The target is a Mu transposase domain-containing protein from Bacillaceae, possibly a single domain of it: MGTVKPLFPTSRWESREVSKDCFISYLGNKYSVPFRFASQRVKIRVTLEQELEIYDELECIAQHPLISEKAKMSMKAEHFEGIHSAKKRAEAKES

The starting binder is a nanobody: QVQLQESGGGLVQAGGSLRLSCKASGITVSNYATTWYRQAPGKERELVALITNAGNTVTVDSVKGRFTISRDNVQNTVYLEMNNLKPEDTAVYYCNAFNFDTRENYWGQGTQVTVSS

This is the structural model for those sequences.
């Protein structure tokens, strides 16, 4: 299972499915994605600065420093905002 | 019957410390992601810190270096250790338990933290 390194990183896009617990996997590590993208397909690339960028179409929805180890997890607290505060329709009426 | 009970809040002077506890019953807390939220008067509830079921933690930038989330699986309790408290930390603090697989979502009733200047 050799690693295919891009010669020109700006042209190396890959697709990933976001898990229902809001992570994508890349090179043996997991990276959080905003919860609204759970179970959706996203695009990823690694920049020259060794950042993993995650895109929905043309919009960058997450950035993480690329993890050089294995079996690690990068989490951003903002990706989980709203998942716990999503309320039942008790607040559905306009105030 | 699932219950999350927060405790440890109170009145403290700026620069002081408090440790909040969230004791769970009716669930095994290590099967859930546990989050501390806070809500100040007139503001929306905001996430403060999260610990995953695997024990990985994250805190928001505004409390980084001052707040630490931890879990004691034997006591079925999640903690928020708060140091160097500031008046802007004044809020009701809530714990939440969330299971990503089942989407179960449980809230405590909250504990008041008041930091006087």
């Amino acid at each position: 299972m050799g690693t295919v390194k891009p010669l020109f990183p700006t042209s190396r896009w890959e697709s990933r499915e976001v898990s229902k617990d809001c992570f994508i996997s890349y090179l043996g590590n997991k990276y959080s994605v905003p919860f609204r993208f759970a179970s959706q397909r996203v695009k990823i690339r690694v920049t020259l600065e060794q950042e993993l960028e995650i895109y929905d179409e043309l919009e960058c929805i997450a950035q993480h420093p690329l993890i050089s180890e294995k079996a690690k997890m990068s989490m951003k607290a903002e990706h989980f905002e709203g998942i716990h505060s999503a309320k039942k329709r008790a607040e559905a009426k306009e105030s | 019957q699932v219950q999350l009970q927060e405790s440890g809040g109170g009145l403290v002077q700026a620069g002081g410390s408090l440790r909040l506890s969230c004791k769970a019953s009716g669930i095994t807390v290590s099967n859930y992601a546990t989050t501390w939220y806070r809500q100040a008067p007139g503001k929306e509830r905001e996430l403060v810190a999260l610990i995953t079921n695997a024990g990985n933690t994250v805190t928001v930038d505004s409390v980084k270096g001052r707040f630490t989330i931890s879990r004691d699986n034997v006591q079925n309790t999640v903690y928020l250790e708060m140091n160097n408290l500031k008046p802007e930390d004044t809020a009701v603090y809530y714990c939440n338990a969330f299971n990503f697989d089942t989407r179960e979502n449980y809230w405590g009733q909250g504990t008041q933290v008041t930091v006087s200047s």

Numbering runs sequentially along each chain and follows no antibody scheme. All structures and outcomes here are computed, and no affinity has been measured.

The nanobody sits against the target's helical residues A77, F80, I83 and H84. Its framework L47 and CDR2 L50 meet F80, while Y37, N96 and W107 surround H84. In CDR3, F98 touches target I83, and F100 reaches D21, F80 and I83. CDR2 residues T52 and V58 rest on target M75 and A77, respectively. Each round modifies the parent sequence, the best design up to that point.

What does L50→Q do in CDR2?

Prediction: The variant binds more weakly and is dropped. Leucine lies against target F80, whereas with glutamine no reliable pose emerges. A polar amide is probably a poor partner for that aromatic ring.

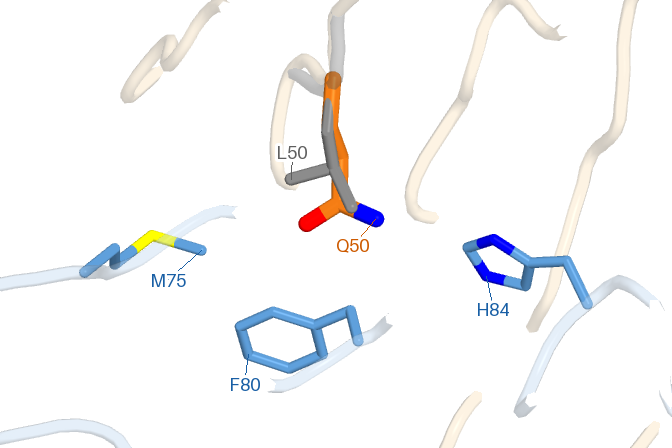
L50→Q laid onto the earlier pose near target M75, F80 and H84, with the old side chain gray, the new one orange and target residues blue. These views use one predicted model apiece and draw its polar contacts as dashes; the description keeps to bonds found in a majority of the models.

How does F98→I in CDR3 fare?

Prediction: It binds more tightly and becomes the parent sequence. Both side chains touch target I83, but the pose shifts. Binder Y37 gains a hydrogen bond to the backbone of target F80, and binder L47 reaches M75 and A77, although the Y37 packing against H84 and the V58 contact with A77 go. The smaller side chain may let the framework settle better.

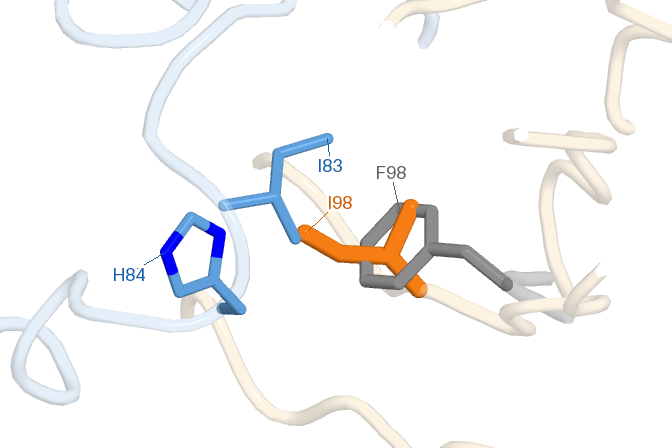
F98→I with target I83 and H84.

What follows from T52→N in CDR2?

Prediction: Binding is tighter, and the change is carried forward. In the shifted pose, threonine rests on target D21 and F23; asparagine only grazes F23 and M75. Some nearby contacts disappear, but binder Y37 gains hydrogen bonds to the target backbone at G82 and I83. The benefit may therefore arise away from position 52.

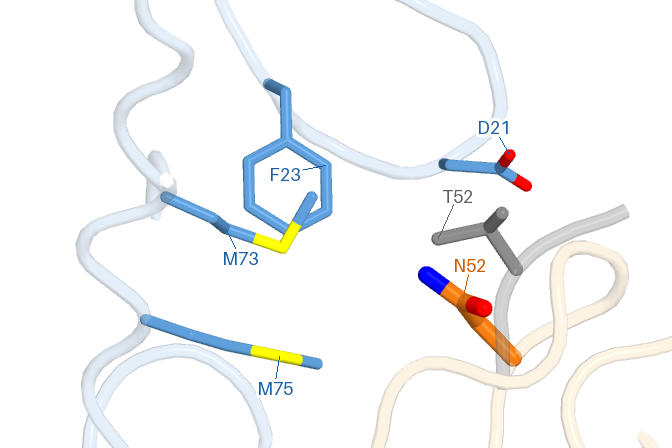
T52→N with target D21, F23, M73 and M75.

What is the effect of F100→L in CDR3?

Prediction: The variant binds more weakly, so F100 stays. Its ring spans target C22, F35, F80 and I83, while leucine reaches only D21 and I83. Binder R103 gains contact with F35, but Y37 loses its hydrogen bonds to the target backbone. Leucine seems too small to bridge this hydrophobic patch.

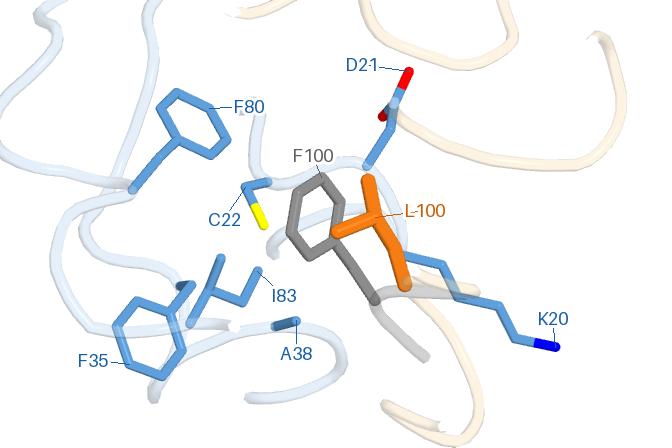
F100→L with target D21, C22, F35, F80 and I83.

How does V58→Y in CDR2 compare with the parent sequence?

Prediction: It binds much more weakly and is discarded. Valine sits against target M75 and A77. Tyrosine keeps M75 and hydrogen-bonds to its backbone but gives up A77, while binder Y37 loses its bonds to G82 and I83. The bulky ring may push the binder out of position.

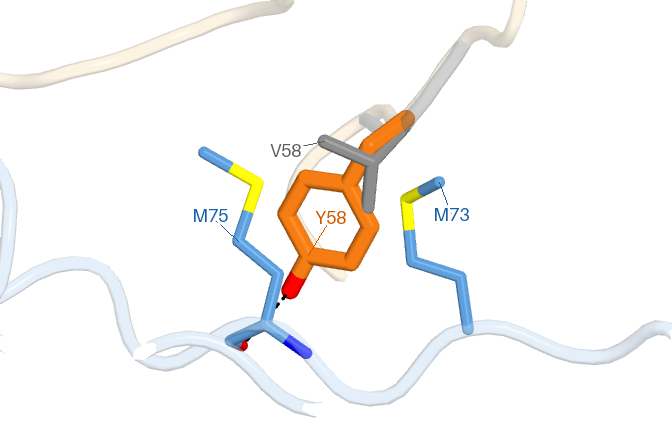
V58→Y near target M73 and M75, with the old binder laid onto the new pose.

What happens with F100→V?

Prediction: Binding is far weaker, and the parent sequence stands. With valine replacing the ring that covers target C22, F35, F80 and I83, no dependable pose is found. The decline from phenylalanine to leucine to valine suggests that size matters here.

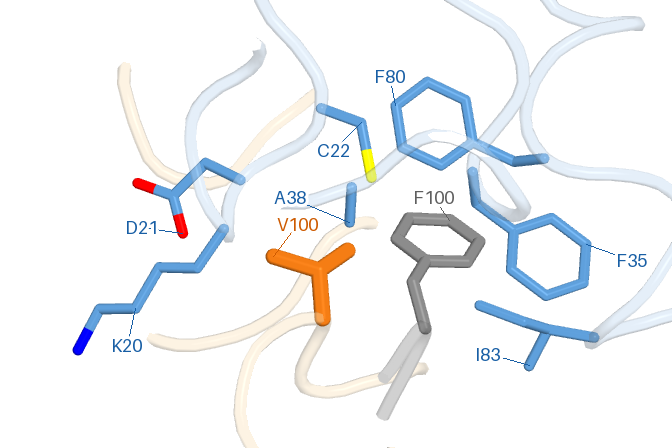
F100→V with target C22, F35, F80 and I83.

What does the pair N52→L + R103→K do?

Prediction: The pair binds much more weakly, and neither change is kept. Leucine lies against target D21, F23 and M73. In CDR3, arginine touches target R36 and K88 and hydrogen-bonds to the R36 backbone, despite the like charge of R89 nearby; lysine makes no lasting contact. The pose shifts, and binder Y37 loses its bonds to G82 and I83. Either change could be responsible.

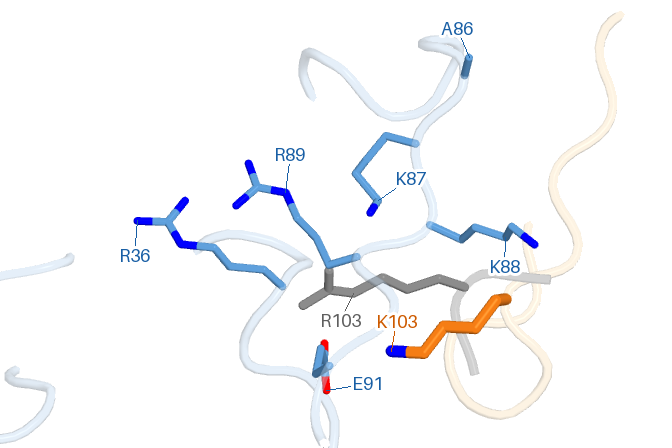
R103→K with target R36, K88 and R89.

How does D101→N in CDR3 turn out?

Prediction: This variant binds more weakly and is set aside. Asparagine preserves the hydrogen bonds to target S39 and R89 but loses the contact with K20. Binder Y37 and R45 also lose contacts with target H84. Aspartate's negative charge plausibly suits the positive K20 and R89.

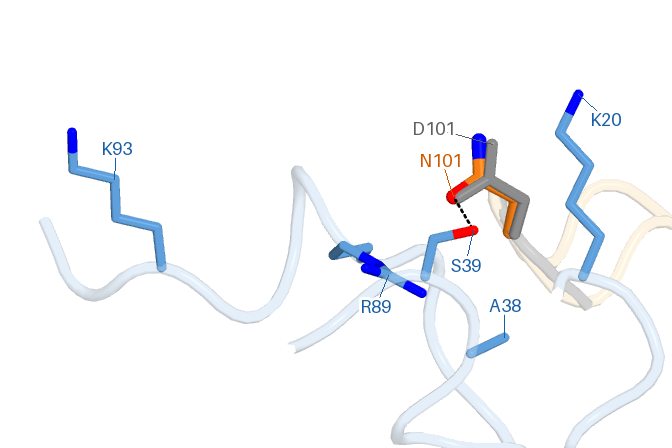
D101→N with target K20, S39 and R89.

What comes of N56→I in CDR2?

Prediction: Much weaker binding rules it out. Asparagine rests against target M73, and the isoleucine variant has no trustworthy pose. Since a hydrophobic side chain might be expected to suit methionine, that contact does not explain the loss.

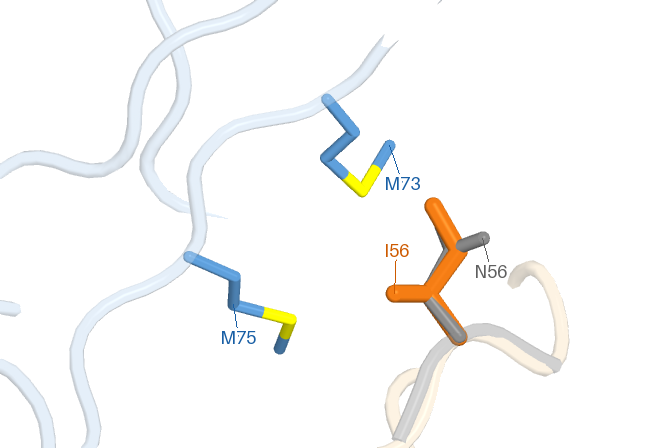
N56→I laid onto the earlier pose near target M73 and M75.

What is the outcome of I98→V?

Prediction: The variant binds far more weakly, so I98 remains. Valine still touches target I83, but binder Y37 loses its contact with I83 and its bonds to the G82 and I83 backbone. With phenylalanine also less favorable, this site seems to need a closely matched size and shape.

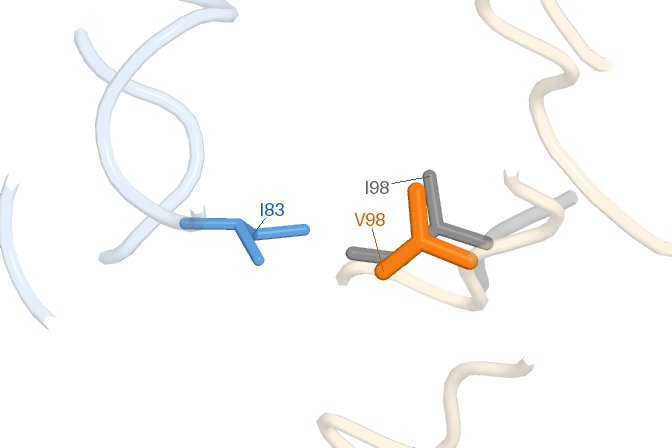
I98→V with target I83.

How does L50→V + N53→T in CDR2 fare?

Prediction: The pair binds more tightly and becomes the parent sequence. Valine keeps leucine's contact with target F80 and adds M75. Asparagine at 53 only brushes target D21, whereas threonine hydrogen-bonds to it through both side chain and backbone. Binder N52 also meets D21, while R45 loses a bond to H84. Both changes look plausible as contributors, but neither is tested alone.

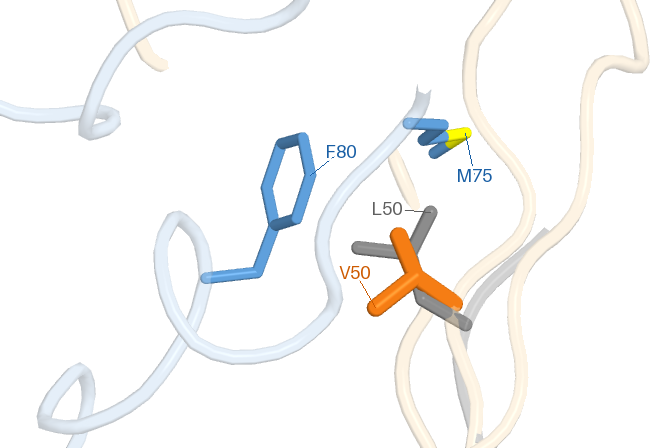
L50→V with target M75 and F80.

What does V58→F + F100→L produce?

Prediction: Binding is much weaker, and both changes are dropped. The parent's V58 meets target M75 and A77, and its F100 covers the patch around F35 and F80; the variant cannot be placed with confidence. The result echoes those for tyrosine at 58 and leucine at 100, though the shares of the loss cannot be separated.

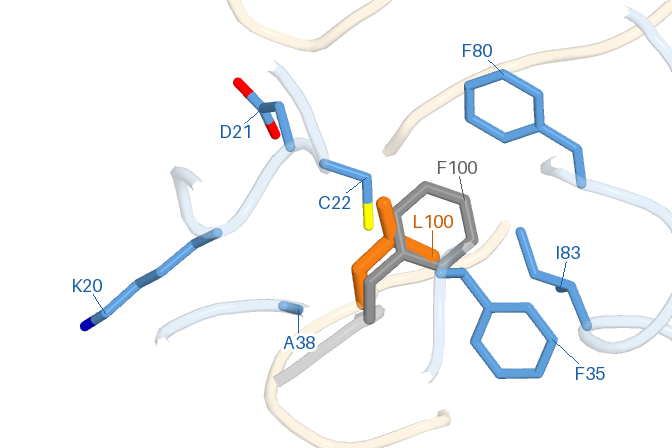
F100→L with target C22, F35, F80 and I83.

What is the effect of N52→R?

Prediction: The variant binds far more weakly, leaving N52 in place. Asparagine lies against target D21. Arginine could in principle pair with that acid, yet no reliable pose emerges, perhaps because the long side chain lacks room.

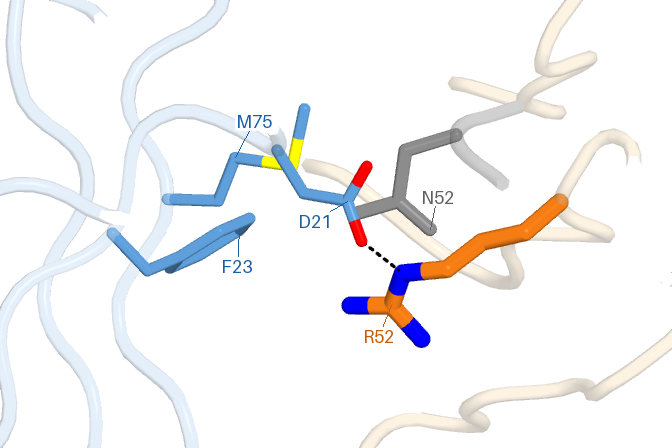
N52→R with target D21, F23 and M75.

How does N105→L in CDR3 compare?

Prediction: Binding is about the same, and the parent sequence is retained. Asparagine skims target I83, and leucine makes fuller contact. Extra hydrophobic contact at this spot apparently adds little.

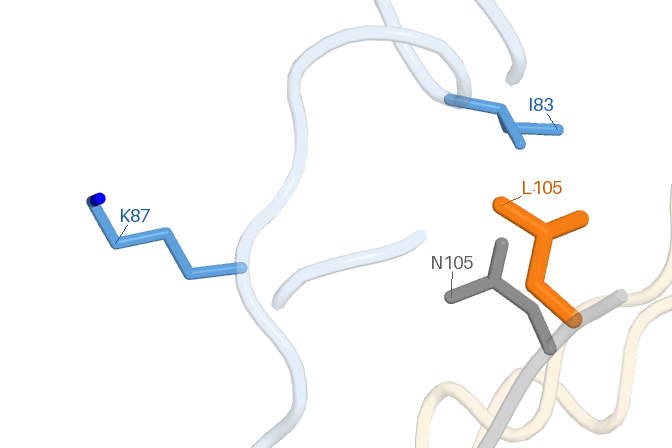
N105→L with target I83 and K87.

What follows from V50→M?

Prediction: It binds much more weakly and is not kept. Methionine holds on to target F80 but loses M75. Binder Y37 also loses its bond to G82, and L47 its contact with A77. The longer side chain may disturb the seating of these framework neighbors.

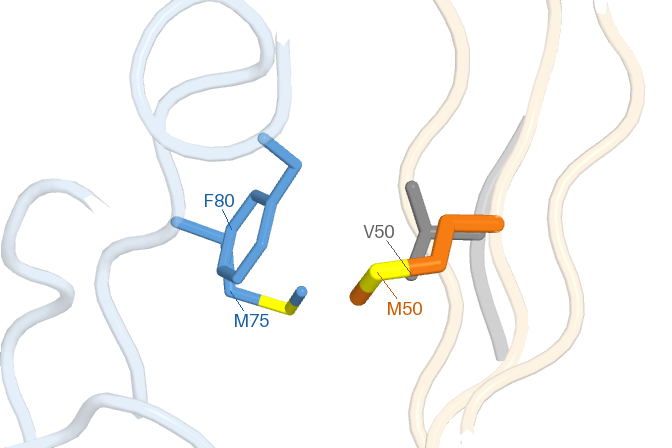
V50→M with target M75 and F80.

What does N52→L do by itself?

Prediction: Far weaker binding results, so N52 stays. Leucine leaves target D21 for F23, M75 and F80, and binder N56 gains contact with M75. These added hydrophobic contacts bring no benefit, possibly because a compact polar residue better suits the CDR2 loop beside D21.

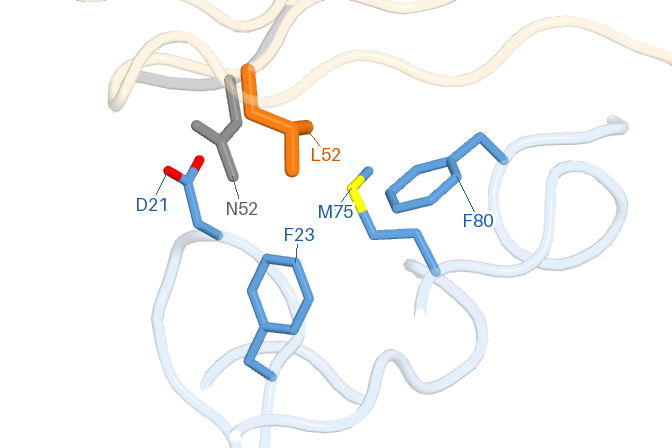
N52→L with target D21, F23, M75 and F80.

The best design overall carries L50→V + T52→N + N53→T + F98→I. It is predicted to bind much more tightly than the starting nanobody, with moderate confidence in the modelled interface.

Its sequence is: QVQLQESGGGLVQAGGSLRLSCKASGITVSNYATTWYRQAPGKERELVAVINTAGNTVTVDSVKGRFTISRDNVQNTVYLEMNNLKPEDTAVYYCNAINFDTRENYWGQGTQVTVSS

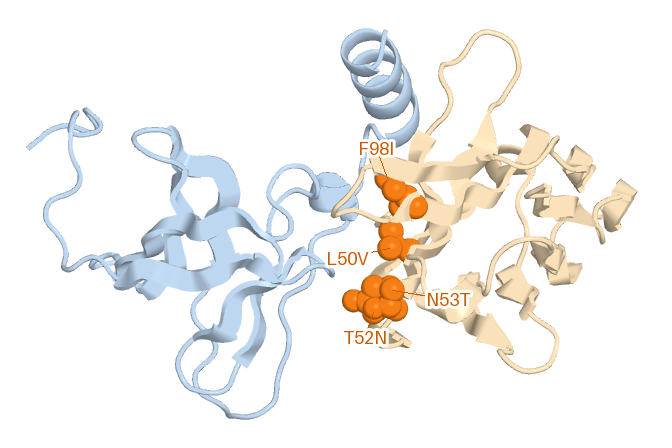
The final complex, with the target pale blue, the binder pale orange and side chains that differ from the start as orange spheres.

The predictions favor a binder that fits closely around the target's F80 to H84 stretch. Framework Y37 hydrogen-bonds to the backbone of F80, G82 and I83, and many variants predicted to bind more weakly lose some of these bonds. Binder L47 and W107 add hydrophobic contact nearby. Position 100 favors a large aromatic ring across target C22, F35, F80 and I83, and position 98 favors isoleucine against I83. Compact valines at 50 and 58 suit the surface formed by target M75, A77 and F80.

Around this core, the favored design places small polar N52 and T53 beside target D21, N56 against M73, acidic D101 by K20 and S39, and R103 on R36, although T53 and R103 are never tested alone. The predictions argue against glutamine or methionine at 50, leucine or arginine at 52, isoleucine at 56, aromatic bulk at 58, phenylalanine or valine at 98, smaller side chains at 100, and removing the charge at 101.